Nanobody design against a putative quinol monooxygenase from Rhizobium

The target was a putative quinol monooxygenase from Rhizobium, possibly a single domain of the protein. Its binding site ran along a helical face and onto neighboring strands, mixing hydrophobic side chains with several charged ones. The binder was a 126-residue nanobody, numbered sequentially rather than by an antibody scheme.

Target sequence: MVRLKIHPGKLDEFKRIAADSIRVAREKDTGTIRYDIFLNDNETEAVVYEEFANPAARLEHLANLDGNVAGMLAIVDMQAVVSF

Starting nanobody: QVQLQESGGGLVAAGGSLRLSCAASGNTFSLDIMGWYRQAPGKERELVASILVGGSALYADSVKGRFTISRDNAKNTVYLAMASLKPEDTAVYYCAAGSLDRITSPSSWDDAYDYWGQGTQVTVSS

Here is the predicted structure of the unmutated complex.
């Protein structure tokens, strides 16, 4: 689970990247079990729920997203990451 | 564990070119970001370039347009092609690798890099 704080004025860009990222994961990932993105009520923060079959599946996922990862990192602050 | 081995450093005249290589070995499945840092005498270590496992790259302003980072995921190797070298590029260059899951600071990717090479010297003469 990853928590993101969206930079002021970047909500529309965040939504576009998030929607495209979910589509890319669905179409290209082979080992992703879960990839869901939820906004809080005032749309200032998001939580990403992700689950992968193994570490290689996570690497595949990040490679498939590529530019979307870079684009997201430019418009959010990442907070505490909880891995299981 | 991951080990990083740099190569390709040396002495070059201003305006010249060098290509650095860094091979990662060991348990490399967690390496979703790799990069190059440099440290000149009397200065703090600074980011030169970073590259994500999918190929997207970030560059320090001082090297944009002159340096190109790339990676070969099959070989777990990252490269830094340096062109139009200047004396101020003189530094020890360090390969770094890690995971985006390790970032704890909103403004810094430095936390992502768990693994570091021993460094390779690049010297650019006037």

All structures and effects below came from computational prediction, and none was measured. Each design was built on the best so far, the incumbent, and compared with it. Replacements always refer to the nanobody.

At the start, CDR1 placed Phe29 on target Ala56, while Asp32 formed a salt bridge with target Arg58. In CDR2, Leu52 and Val53 lay against the target's helical face, and Gly55 and Ser56 hydrogen-bonded to its Asp66. From CDR3, Ser99 and Asp101 engaged target Arg58, and Leu100 and Trp109 rested on target Leu73.

The first design, p.Ser56Asn in CDR2, ranked lower than the starting nanobody. Serine had hydrogen-bonded to target Asp66 through both backbone and side chain, whereas the variant could not be placed with confidence. Asparagine can also donate hydrogen bonds, but its longer amide may not reproduce the geometry of a short hydroxyl.

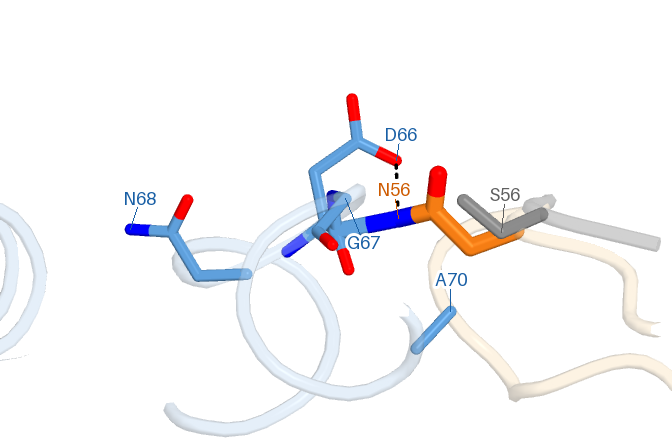
The p.Ser56Asn replacement near target Asp66, Gly67, Asn68 and Ala70, with the old side chain gray, the new one orange and target residues blue. Each close-up shows one of several predicted models, with close polar atoms joined by dashes; a bond that most other predictions lack is treated as absent in the text.

With p.Phe29Asn/p.Gly54Ile/p.Gly55Asn/p.Ile103Phe, spread over all three CDRs, predicted affinity was lower. No reliable binding mode emerged. The set removed the ring resting on target Ala56, added side chains to the CDR2 glycines beside target Asp66, and enlarged residue 103, which had lacked a steady contact. Lost packing or a crowded loop could be responsible, but no single replacement could be blamed.

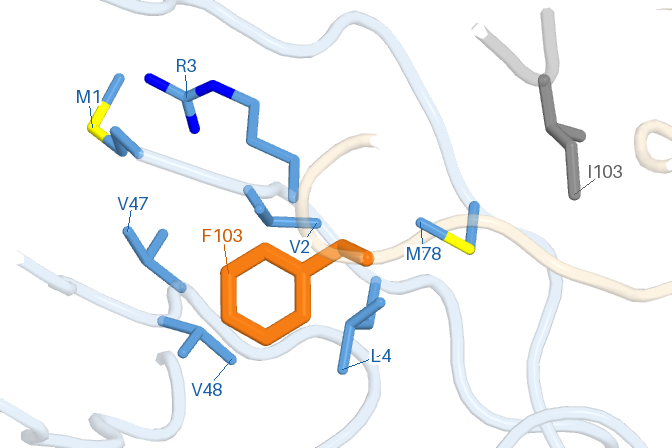
The p.Ile103Phe replacement, with the variant laid onto the earlier design's pose, near target Val2, Leu4, Val48 and Met78.

The CDR2 replacement p.Val53Ile gave a predicted gain and became the incumbent. Valine had contacted target Leu59, Leu62 and Ala63, and isoleucine retained Leu62 and Ala63. The contacts alone therefore did not explain the gain. Isoleucine keeps valine's branch at the beta carbon and adds one carbon, which may have filled this hydrophobic patch more snugly.

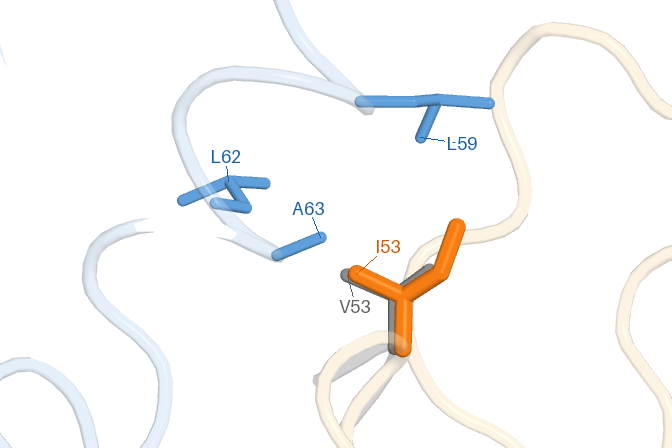
The p.Val53Ile replacement beside target Leu59, Leu62 and Ala63.

Next came p.Leu52Tyr/p.Ile103Tyr, in CDR2 and CDR3, and predicted affinity decreased sharply. Leu52 had sat against target Val69 and Ala70, while Ile103 only grazed target Met78. The variant had no dependable pose. A rigid ring with a polar tip might fit poorly at either position, though the two effects were not separated.

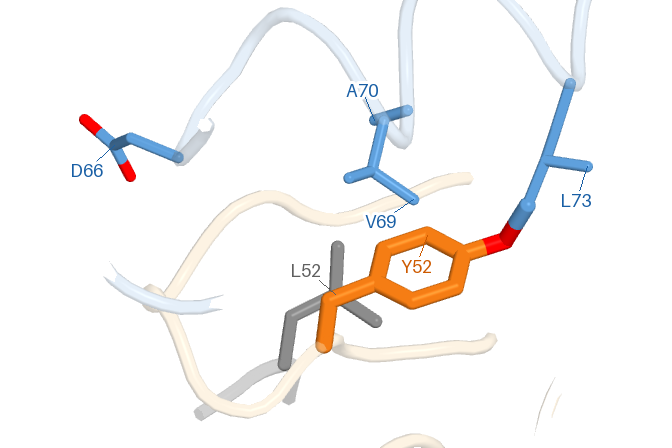
The p.Leu52Tyr replacement near target Asp66, Val69, Ala70 and Leu73.

The design p.Ser30Trp/p.Asp32Gln/p.Leu52Met/p.Ser56Met, in CDR1 and CDR2, was strongly disfavored by the calculation. Its placement on the target was uncertain. Glutamine lacked the charge that paired Asp32 with target Arg58, and methionine lacked the hydroxyl Ser56 offered to target Asp66. The set also added bulk at the fringe near Arg58 and changed the side chain lying on target Val69, so several causes were plausible.

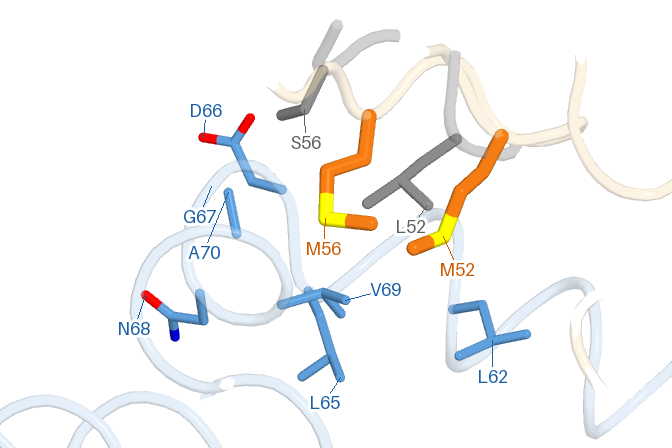
The p.Ser56Met and p.Leu52Met replacements near target Leu62, Asp66, Gly67, Val69 and Ala70.

On its own, p.Ile53Leu in CDR2 ranked far lower. The packing of isoleucine on target Leu62 and Ala63 gave way to an unresolved binding mode. Leucine is the same size but branches one carbon farther out. Since valine and isoleucine both supported a defined interface, beta branching seemed to matter here more than hydrophobicity alone.

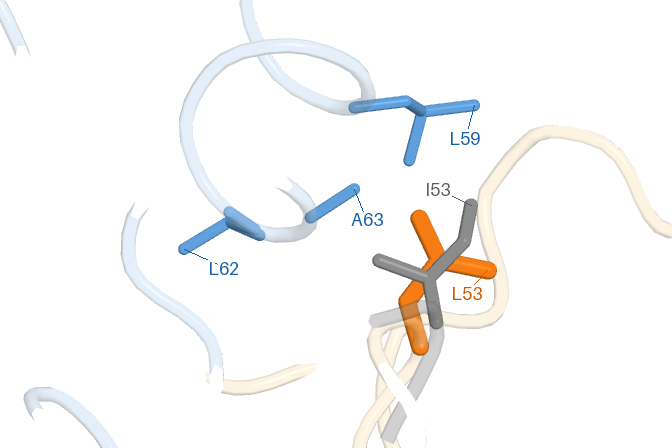
The p.Ile53Leu replacement beside target Leu59, Leu62 and Ala63.

For p.Ser56Thr/p.Leu100Val, in CDR2 and CDR3, predicted affinity was much higher, and both replacements were carried forward. Threonine preserved serine's hydrogen bonds to target Asp66 and the Gly67 backbone, while its packing moved from Asp66 to Gly67. The shorter Val100 contacted target Val69 instead of Leu73.

The surrounding interface shifted too. Nanobody Ile103 settled on target Leu73, Thr104 formed a backbone-to-backbone hydrogen bond with target Met78, and Phe29 reached target Pro55. Nanobody Leu52 left target Ala70, and Asp101 no longer sat close to the like charge of target Glu50. This suggested better seating of CDR3, although neither replacement could be credited alone.

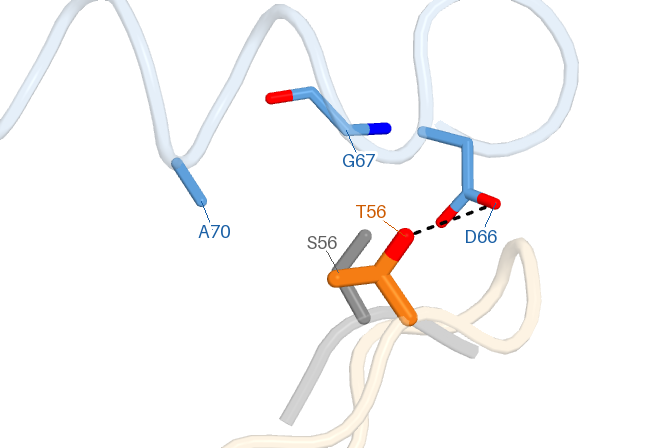
The p.Ser56Thr replacement beside target Asp66, Gly67 and Ala70.

In CDR3, p.Ile103Leu produced a predicted loss. Leucine still touched target Leu73, and nanobody Leu52 regained target Ala70. However, Thr104 lost its backbone bond to target Met78, and Pro106 came away from target His7 and Ala74. Moving the branch point apparently disturbed the neighboring stretch of loop.

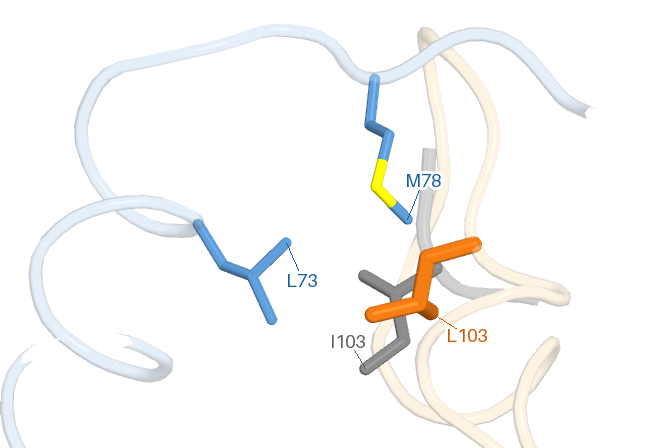
The p.Ile103Leu replacement near target Leu73 and Met78.

Another CDR3 design, p.Ser99Asp, was disfavored by the calculation. The serine hydrogen bond to target Arg58 became a salt bridge, but nanobody Asp101 again lay close to target Glu50. With Asp32 and Asp101 already around that arginine, another carboxylate may have cost more in repulsion and lost hydration than it returned.

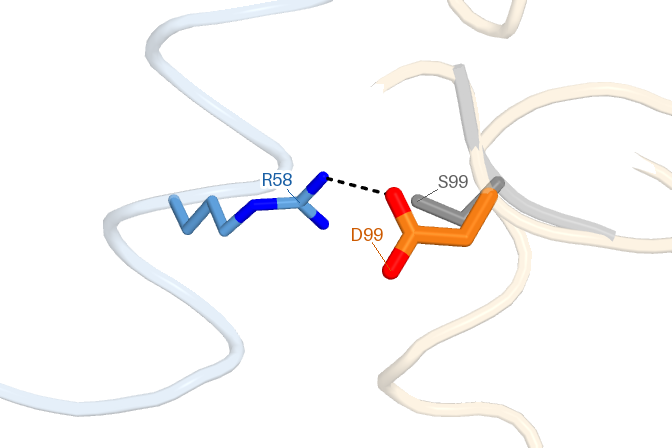
The p.Ser99Asp replacement beside target Arg58.

Predicted affinity was essentially unchanged by p.Val100Thr in CDR3, so valine stayed. Threonine has nearly the same shape, with a hydroxyl in place of one methyl, and it kept the contact with target Val69. The position appeared to tolerate some polarity in a compact, branched side chain.

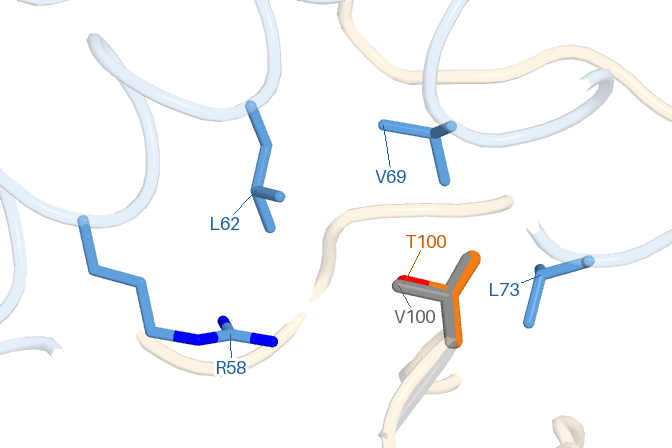
The p.Val100Thr replacement near target Arg58, Leu62, Val69 and Leu73.

The CDR2 pair p.Leu52Ile/p.Gly54Pro led to a large predicted loss. Leu52 had rested on target Val69, with Gly54 just brushing target Ala63 and Asp66, and the variant yielded no trustworthy complex. Proline restricts backbone angles that glycine adopts easily and may have distorted the loop. The altered branching at 52 could also have contributed.

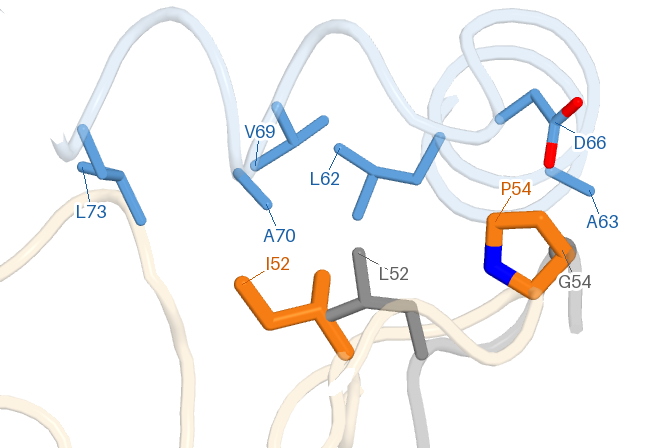
The p.Leu52Ile and p.Gly54Pro replacements near target Leu62, Ala63, Asp66, Val69, Ala70 and Leu73.

With p.Leu31Ile in CDR1, predicted affinity increased, and this design became the incumbent. Either side chain made only glancing contact with target Leu59. Elsewhere, nanobody Phe29 gained packing on target Ala56 and Leu59, and Val100 reached target Leu62. The benefit was probably indirect, arising from how residue 31 positioned its neighbors.

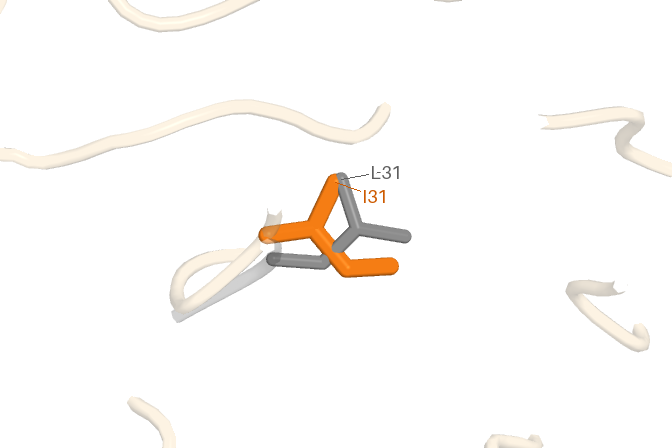
The p.Leu31Ile replacement, with no target residue close enough to be drawn.

The design p.Ile103Val, in CDR3, ranked about level with the incumbent and was not retained. Valine maintained the packing on target Leu73. Together with the earlier leucine result, this suggested that the beta branch mattered more than isoleucine's extra carbon.

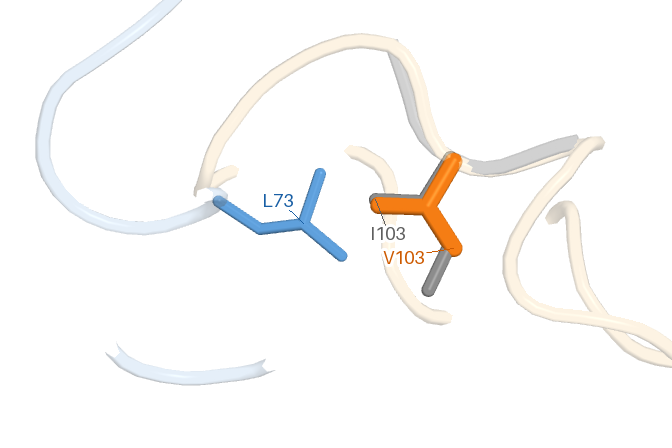
The p.Ile103Val replacement beside target Leu73.

Toward the end of CDR3, p.Tyr113Phe made no appreciable difference to predicted affinity, and tyrosine was kept. Neither ring contacted the target consistently, so the hydroxyl had no evident partner there to lose. Nanobody Val100 slipped off target Leu62 without an apparent penalty.

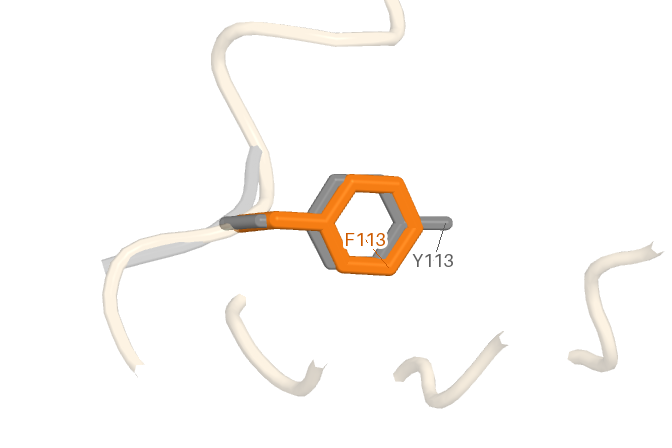
The p.Tyr113Phe replacement, with no target residue close enough to be drawn.

Combining p.Ile53Val/p.Thr56Ile/p.Asp101Ala/p.Thr104Leu across CDR2 and CDR3 gave a much lower predicted affinity. Val53 lost the contact with target Leu59 that Ile53 had by then acquired. Ile56 kept its backbone bond to target Asp66 but lost threonine's other hydrogen bonds to Asp66 and Gly67. Ala101 gave up the salt bridge to target Arg58 and offered little in exchange.

Leu104 retained the backbone bond to target Met78 and added packing there, but nanobody Val100 and Trp109 left target Leu62 and Ala70, respectively. The losses probably accumulated, and only the preference for isoleucine at 53 had been tested separately.

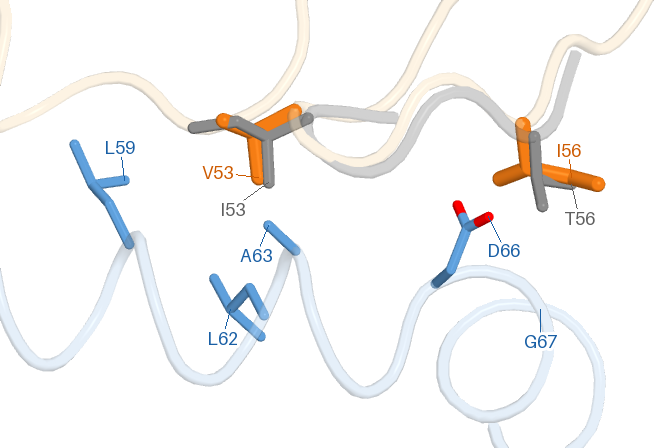
The p.Ile53Val and p.Thr56Ile replacements near target Leu59, Leu62, Ala63, Asp66 and Gly67.

The design p.Thr28Asn/p.Phe29Leu/p.Asp101Tyr/p.Asp111Glu, in CDR1 and CDR3, was favored by the calculation and adopted whole. Tyr101 traded the salt bridge with target Arg58 for packing against target Val2, Glu50, Arg58 and Ala80, plus a hydrogen bond to Glu50. A neutral ring can lie along an arginine while donating a hydrogen bond to a carboxylate, which plausibly suited this mixed surface.

Leu29 held target Pro55 and Ala56, lost Leu59, and added a backbone hydrogen bond to Arg58, while nanobody Ser99 lost its own bond to that arginine. Residue 28 remained peripheral, and residue 111 still had no steady contact. The tyrosine was an appealing explanation, but its contribution was not isolated.

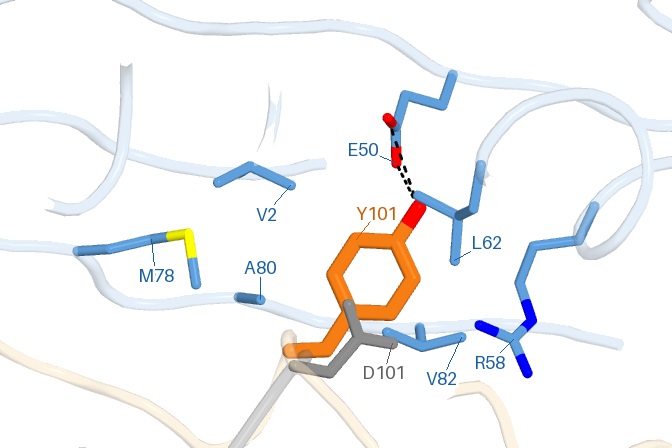
The p.Asp101Tyr replacement near target Val2, Glu50, Arg58, Leu62, Met78, Ala80 and Val82.

The CDR3 replacement p.Tyr101Ile caused a steep decrease in predicted affinity. Where tyrosine had spanned the surface from target Arg58 to Glu50, no convincing pose remained. Isoleucine is shorter and cannot hydrogen-bond through its side chain. Since aspartate had supported a defined interface, the position seemed to need a group able to engage these charged residues.

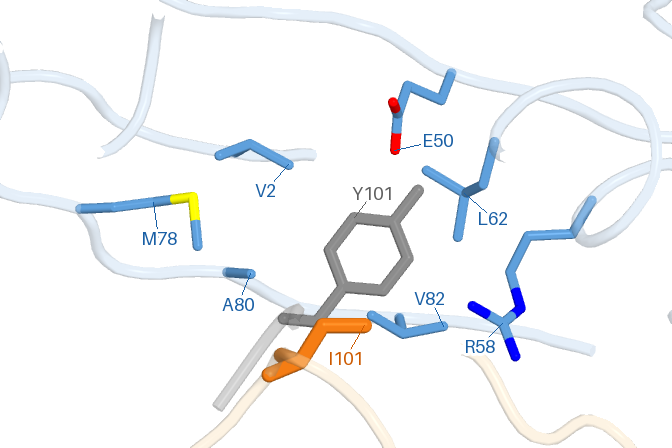
The p.Tyr101Ile replacement, with the variant laid onto the earlier design's pose, near target Val2, Glu50, Arg58, Met78 and Ala80.

The best design overall was p.Thr28Asn/p.Phe29Leu/p.Leu31Ile/p.Val53Ile/p.Ser56Thr/p.Leu100Val/p.Asp101Tyr/p.Asp111Glu. It ranked far higher than the starting nanobody, and its interface was predicted with confidence.

Final nanobody: QVQLQESGGGLVAAGGSLRLSCAASGNNLSIDIMGWYRQAPGKERELVASILIGGTALYADSVKGRFTISRDNAKNTVYLAMASLKPEDTAVYYCAAGSVYRITSPSSWDEAYDYWGQGTQVTVSS

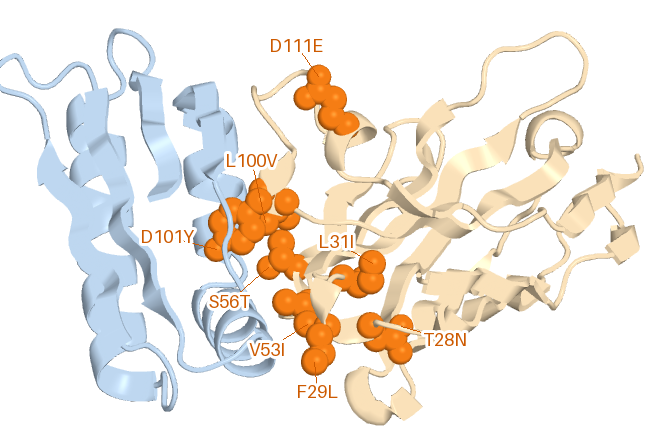
The whole final complex, with the target pale blue, the nanobody pale orange and side chains that differ from the start shown as orange spheres.

Against this target, the predictions favored closely fitting aliphatic side chains along the helical face. Nanobody Ile53 covered target Leu59, Leu62 and Ala63, while Leu52, Val100, Ile103 and Trp109 shared the patch around target Val69, Ala70 and Leu73. Beta branching was preferred at 53 and 103, and threonine served as well as valine at 100. Nanobody Leu29 covered target Pro55 and Ala56, with Ile31 apparently supporting the interface indirectly.

The favored polar contacts were a small hydroxyl residue at nanobody 56 facing target Asp66 and Gly67, an acid at 32 paired with target Arg58, and tyrosine at 101 reaching target Glu50. Backbone bonds from nanobody Gly55 to target Asp66 and from Thr104 to target Met78 completed the interface.

The calculations argued against leucine at 53 or 103, asparagine at 56, an extra acid at 99 and isoleucine at 101. Changes to Leu52 or the CDR2 glycines also fared poorly, but were tested only in combinations, so the case for preserving those residues was less certain.